# Substitutions in a minibinder against a DUF2796 protein

The surface covered by the binder was a stretch of β-strands and neighbouring histidine-bearing loops on a DUF2796 domain-containing protein from Gammaproteobacteria. The starting design, a 69-residue minibinder, laid its first two helices across it.

Target sequence: MTSKIVNTKTILSGLFLASSLFAAATSAQEHHHEEHGSHTHGQATLTFVLEGNEAELAFATPTANLVGFEHQAKDDTQRQLVQKMIADFTAATWFSFDAQAHCTVTGTDISSDLTAERTTKPQHADLNANYTLVCQNPARLQSLTLDLATIAAGVEKVTVQWILNGEQGAADWVQGNEGVQFK

Starting binder: MDDIEREIFLFRKQIEFIDDRIEELGDSKPGLVAALRDLRILVEALLQEAIAEYIRRNGPEEFRRIFRN

Predicted complex (target, then binder):
């Protein structure tokens, strides 16, 4: 019997959701709009693509996981939290690759709904951190190390997907893990 | 909040960013665009599996109610 393990996380989610569905179903049915908001408590996504020597890493998470809110900053304390969030991700120090791959960040694009002055939609806000890289020795790429404990302690799980010169994969990273293995 | 509902939201946002990046790159980096298209196929498959599971549990009317624009 051949199993397509690609659906493993969906099956596992189904099994655990069965026990929590009892309580969530009662609440979720009454509050499907603004109150529930599509809250992604503790979750983030990361994608990594490499073709030849060029790569891109994209990270996204609701700002609630980073600064504790998803609305426009209301005071100087909240503005400083948003500014720190942007600075932390701009520094590009929270991820790294195998040293032998010689990857260098060549571009950084950090954006968020919390920094867009003309955006007036306070329901949900995301941080989007996008990086361009060049890897001189991409054949040496075997893993991605994540260090999110300081700048993103509210992120509990990162769903990671990658395409590396035609090879695809996916893995979950949980806070406290060192990283993910591509191989 | 339903874990499947959260997955659907996250995958839809991922696809939006991939599409935006492909458009931004245009013809300047065709190899990287091809890799992003492959990534989109992978994420789309994950999204369709999550949608099918959500509909199995909650019905199509509930899906349309939550994910309408």
């Amino acid at each position: 019997m051949t199993s397509k393990i690609v659906n493993t996380k969906t099956i596992l989610s189904g099994l655990f959701l069965a026990s929590s569905l009892f309580a969530a179903a009662t609440s979720a049915q009454e509050h499907h709009h603004e109150e529930h908001g599509s809250h992604t408590h503790g979750q983030a996504t990361l994608t990594f693509v490499l073709e030849g020597n060029e790569a891109e890493l994209a990270f996204a998470t609701p700002t609630a996981n980073l600064v504790g809110f998803e609305h426009q900053a209301k005071d100087d304390t909240q503005r400083q939290l948003v500014q720190k969030m942007i600075a932390d991700f701009t520094a590009a120090t929270w991820f790294s690759f195998d040293a032998q791959a010689h990857c260098t960040v060549t571009g950084t694009d950090i954006s968020s709904d919390l920094t867009a002055e003309r955006t007036t939609k306070p329901q949900h806000a995301d941080l989007n951190a996008n990086y361009t890289l060049v890897c001189q020795n991409p054949a040496r790429l075997q893993s991605l190390t994540l260090d999110l404990a300081t700048i993103a302690a509210g992120v509990e799980k990162v769903t990671v997907q990658w395409i590396l010169n035609g090879e695809q994969g996916a893995a979950d990273w949980v806070q406290g893990n060192e990283g993910v293995q591509f191989k | 909040m339903d874990d499947i509902e959260r997955e659907i939201f996250l995958f839809r946002k991922q696809i939006e960013f991939i599409d935006d990046r492909i458009e931004e790159l245009g013809d300047s980096k065709p190899g990287l665009v091809a890799a992003l298209r492959d990534l989109r196929i992978l994420v789309e498959a994950l999204l369709q599996e999550a949608i099918a599971e959500y509909i199995r549990r909650n019905g199509p009317e509930e899906f349309r109610r939550i994910f309408r624009n």

All structures and binding effects here were computed, reflecting a prediction model's judgement of the interface rather than any measurement. Each round changed the template, meaning the best design so far. Substitutions were always in the binder, and the target's residues are labelled as such.

## Round 1: arginine 21 to glutamine, isoleucine 66 to phenylalanine

This pair was predicted to bind far worse. Arg21, in helix 1, had formed a salt bridge with target Glu56, which neutral glutamine cannot do, while Ile66 in helix 3 had no stable contact. The lost charge was a plausible cause, but the variant could not be placed reliably.

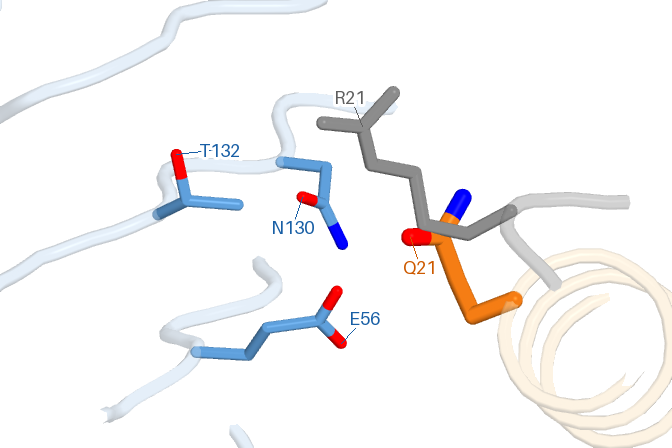
Arginine 21 to glutamine beside target Glu56, Asn130 and Thr132, with the old side chain gray, the new orange and target residues blue. Dashes in these pictures mark polar contacts in a single prediction; the text goes by what most predictions agree on, which may be fewer bonds.

## Round 2: glutamate 7 to aspartate, leucine 36 to isoleucine

The result was a predicted loss. Position 7 had no lasting contact either way, and Ile36 in helix 2 met target Val49 as leucine had. The binder shifted, however, parting Leu39 from target Gln161 and bringing Glu24 near target Asp109, where like charges may have repelled.

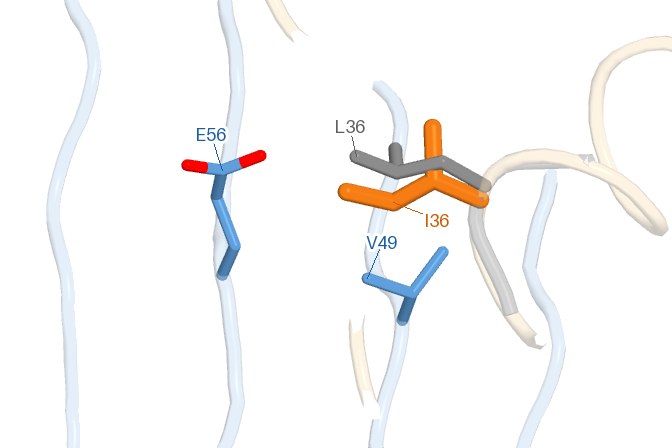
Leucine 36 to isoleucine near target Val49 and Glu56, with the old binder superimposed on the new pose.

## Round 3: glutamate 49 to threonine, glutamate 53 to histidine

The variant was inferior by the score. Neither helix 2 glutamate had engaged the target. Thr49 now reached target Phe22, His53 stayed free, and Arg6 left target Thr40 while gaining a salt bridge to target Glu70. These contacts did not explain the decline.

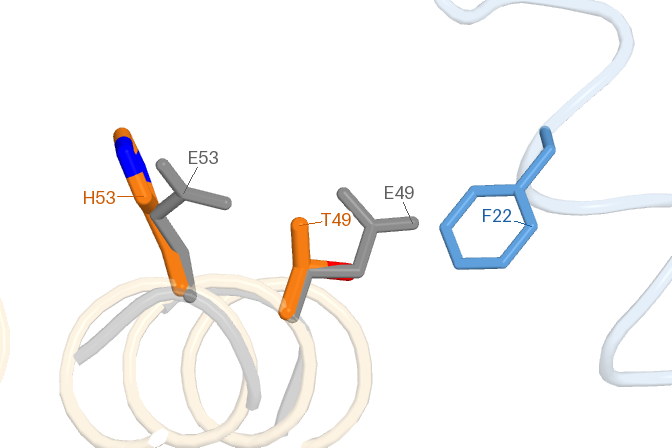
Glutamate 49 to threonine and glutamate 53 to histidine with target Phe22, the old binder superimposed on the new pose.

## Round 4: leucine 32 to histidine, leucine 39 to tyrosine, arginine 57 to isoleucine

Together these were predicted to be severely damaging. Leu39 had nestled among target Thr47, Val49, Gln161 and Ile163, Leu32 had rested against target Glu56, and Arg57 had lain outside the interface. Tyrosine may have been too bulky for the Leu39 site, though no dependable pose emerged to show this.

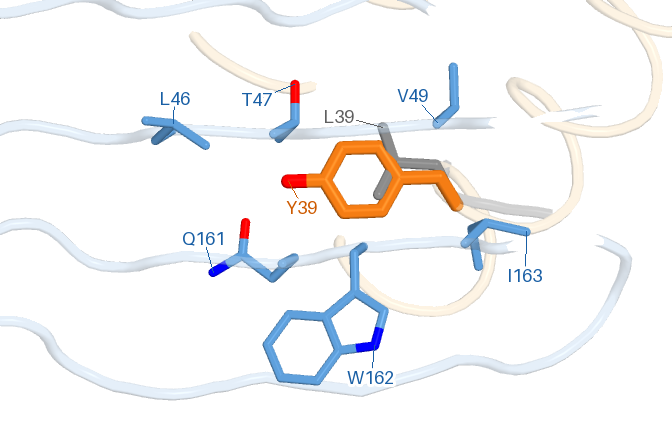
Leucine 39 to tyrosine near target Thr47, Val49, Gln161 and Ile163, with the variant superimposed on the earlier pose.

## Round 5: phenylalanine 9 to tyrosine, phenylalanine 63 to tyrosine

This design was a better predicted binder and became the template. Phe9 in helix 1 had made no consistent contact, whereas Tyr9 lay against target His124 and Asp126 and hydrogen-bonded to the latter. The added hydroxyl probably gave the ring a polar anchor. Position 63 remained outside the interface, though an indirect contribution was possible.

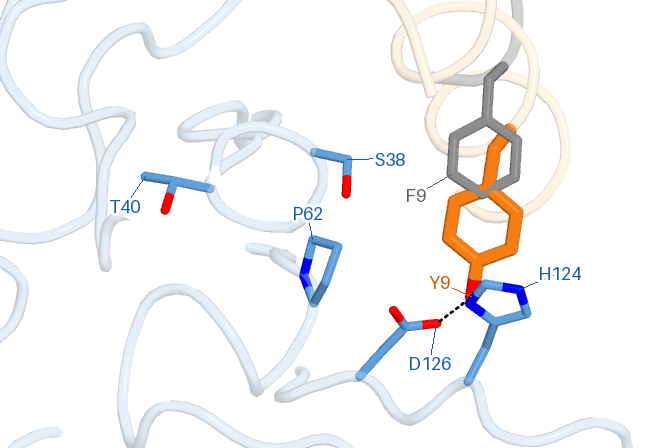
Phenylalanine 9 to tyrosine beside target His124 and Asp126.

## Round 6: aspartate 3 to serine, arginine 21 to tyrosine, leucine 32 to tyrosine

A large predicted loss followed. Asp3 had only grazed target Gln43, but Arg21 and Leu32 had both met target Glu56. As in round 1, removing the arginine coincided with an uncertain placement, suggesting that its charge mattered, although crowding by the new rings could also have contributed.

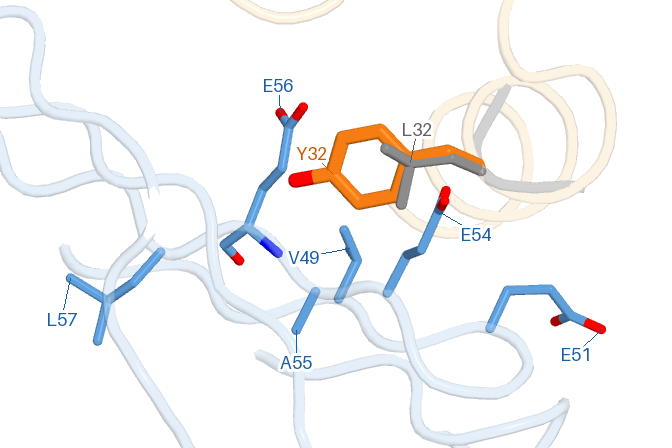
Leucine 32 to tyrosine near target Val49, Glu54 and Glu56, with the variant superimposed on the earlier pose.

## Round 7: leucine 10 to asparagine, leucine 25 to phenylalanine

The variant was a much poorer predicted binder. Leu10 in helix 1 had covered target Gln43, Ala44 and Thr45, and the smaller, polar asparagine let go of them. Phe25 leaned on target Glu56 and Thr132, where leucine had only brushed the glutamate, but Tyr9 lost its hydrogen bond. Losing nonpolar packing at position 10 probably loosened the helix's seating.

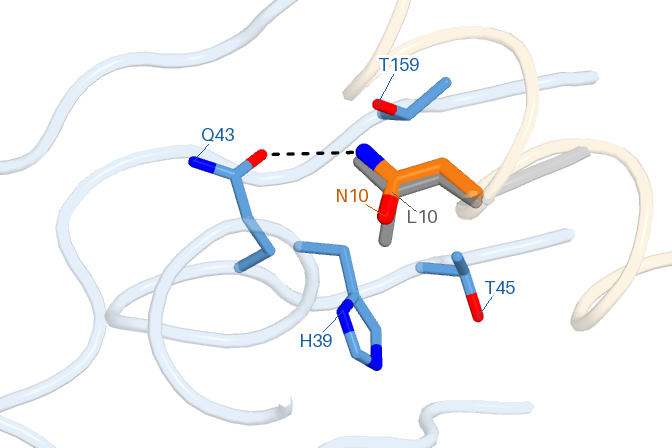
Leucine 10 to asparagine near target Gln43 and Thr45, with the old binder superimposed on the new pose.

## Round 8: glutamate 7 to leucine, lysine 29 to proline

By the score, this pair was far inferior. Glu7 had skimmed target Gln43 and Lys157, and leucine made similarly faint contacts. Lys29, in the loop between the first two helices, had formed a salt bridge with target Glu54, which proline merely touched. The missing charge or a stiffer loop might have been responsible.

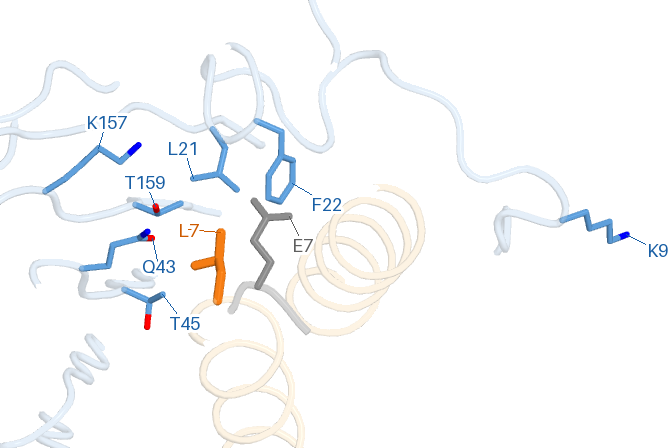
Glutamate 7 to leucine near target Leu21, Gln43, Thr45 and Lys157.

## Round 9: leucine 10 to glutamate, glutamate 53 to isoleucine

Predicted binding was much worse. Glu10 gave up the leucine's packing and put a negative charge near target Asp126, while position 53 stayed clear of the target. Phe11 also lost target Thr159. Like round 7, this suggested a need for a nonpolar side chain at position 10.

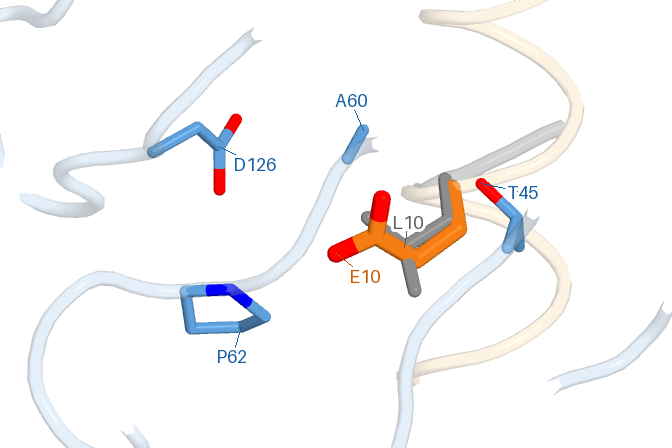
Leucine 10 to glutamate near target Thr45, Pro62 and Asp126, with the old binder superimposed on the new pose.

## Round 10: arginine 12 to serine, leucine 46 to threonine, tyrosine 54 to phenylalanine

These substitutions brought a predicted gain and joined the template. Leu46 in helix 2 had simply rested on target Gln161, whereas Thr46 hydrogen-bonded to it, and Gln14 moved its own hydrogen bond from that residue to target Thr45. Arg6 gained a salt bridge to target Glu70. Positions 12 and 54 stayed outside the interface, so the new polar pairing was a likely but unproven cause.

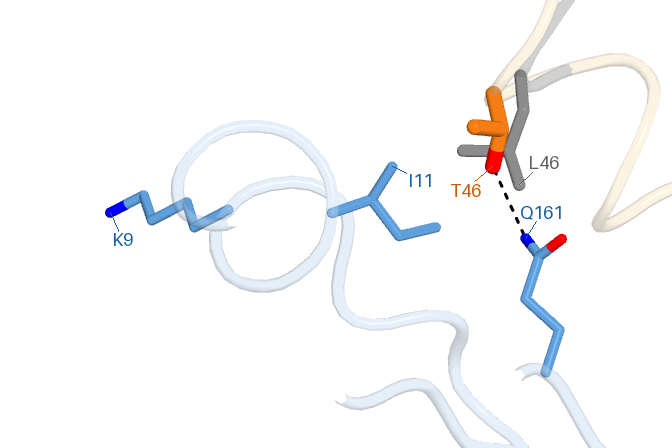
Leucine 46 to threonine with target Lys9, Ile11 and Gln161.

## Round 11: aspartate 3 to glutamate, asparagine 58 to histidine

The pair was predicted to be tolerated, with no real change, and was not kept. Asp3 had touched target His41 and made a backbone hydrogen bond to target Gln43. The longer glutamate instead formed a salt bridge with target Lys157, apparently an even trade. Position 58 engaged nothing in either design.

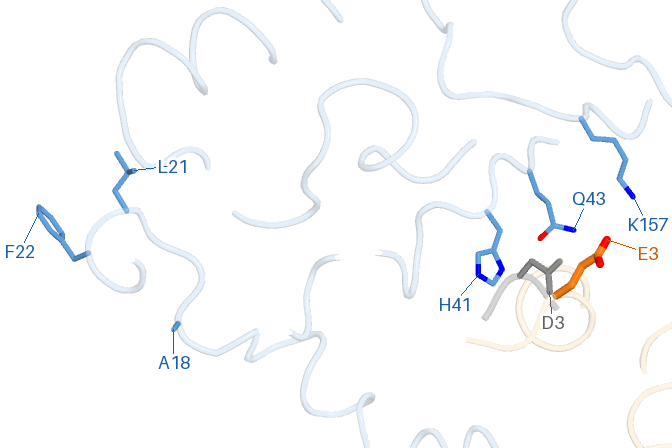
Aspartate 3 to glutamate near target His41, Gln43 and Lys157.

## Round 12: leucine 10 to valine, glycine 31 to proline

This variant was predicted to bind worse. Val10 kept target Thr45 and Pro62 but lost Gln43 on the target, suggesting that a shorter nonpolar side chain filled the site incompletely. Pro31 pressed on target Glu51, which glycine had hardly reached, and may also have altered the start of helix 2.

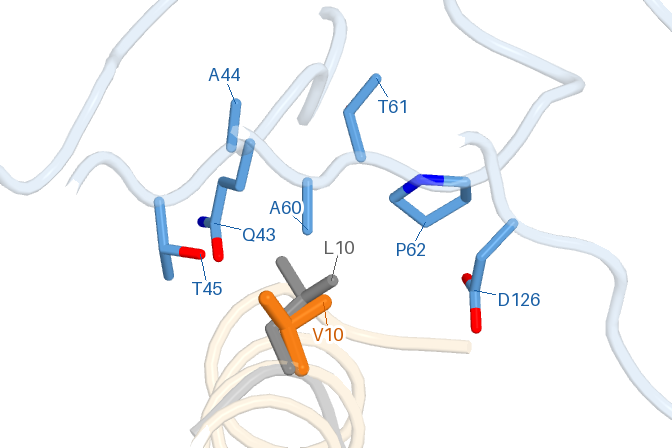
Leucine 10 to valine among target Gln43, Thr45 and Pro62.

## Round 13: tyrosine 9 to phenylalanine, threonine 46 to leucine

The two reversions gave a large predicted loss. Phe9 lost the hydrogen bond to target Asp126 and scarcely met target His124, while Leu46 touched target Gln161 without hydrogen bonding. This supported the value of the hydroxyls without separating their contributions.

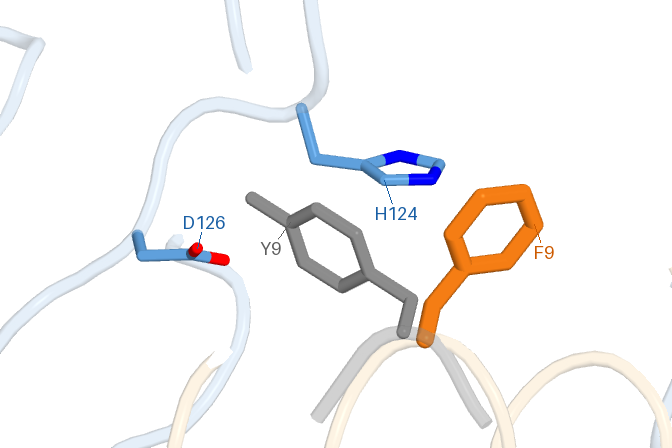
Tyrosine 9 to phenylalanine beside target His124 and Asp126.

## Round 14: glutamine 14 to glutamate, phenylalanine 17 to histidine

The outcome was about equal by the score, and the template stood. Glu14 lay against target Thr45 and Thr47 but lacked glutamine's hydrogen bond to the former. His17 exchanged phenylalanine's packing on target Ala58 and Asn130 for a hydrogen bond to target Asn128. These helix 1 changes may have offset each other.

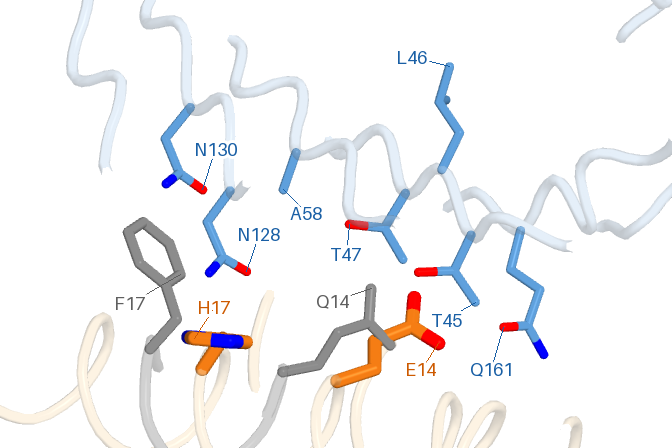
Glutamine 14 to glutamate and phenylalanine 17 to histidine near target Thr45, Thr47, Ala58, Asn128 and Asn130.

## Round 15: arginine 6 to methionine, isoleucine 15 to valine

This pair was predicted to be advantageous and was kept. Met6 retained arginine's packing against target Gln43 and Pro62 but gave up the salt bridge to target Glu70, while position 15 remained outside the interface. An uncharged chain may have suited the site better, though the contacts alone did not account for the gain.

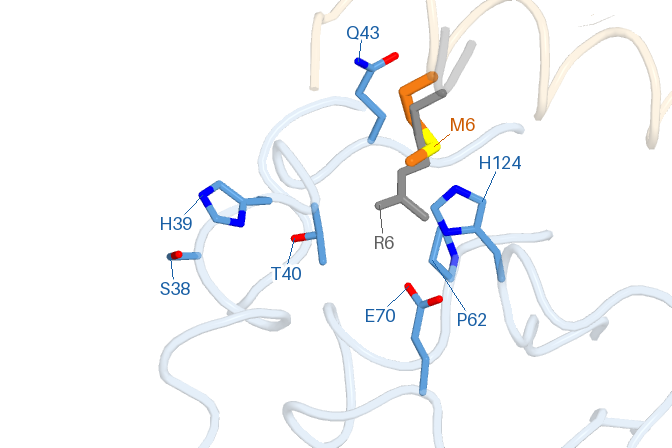
Arginine 6 to methionine near target Gln43, Pro62 and Glu70.

## The final design

The round 15 design was the best overall, a far better predicted binder than the start, with a confidently modelled interface. It carried Met6, Tyr9, Ser12, Val15, Thr46, Phe54 and Tyr63.

Final binder: MDDIEMEIYLFSKQVEFIDDRIEELGDSKPGLVAALRDLRILVEATLQEAIAEFIRRNGPEEYRRIFRN

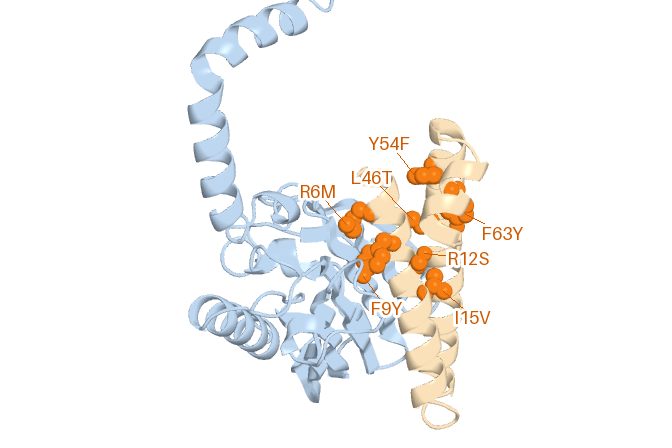
The final complex, with the target pale blue, the binder pale orange and side chains differing from the start as orange spheres.

## What the target wanted from a binder

The predictions favored nonpolar packing on the strands: leucine at binder position 10 over target Gln43, Thr45 and Pro62, methionine at 6 nearby, and leucine at 39 against target Val49 and Ile163. They also favored hydrogen-bonding side chains, with Tyr9 facing target Asp126 and Thr46 facing target Gln161, and positive charges, with Arg21 and Lys29 facing target Glu56 and Glu54. Positions 3, 14 and 17 appeared more permissive.

They disfavored a polar, acidic or shorter residue at 10, aromatic replacements at 32 or 39, proline at 29 or 31, and removal of either of those positive charges. Because substitutions always came in groups, each preference remained an inference.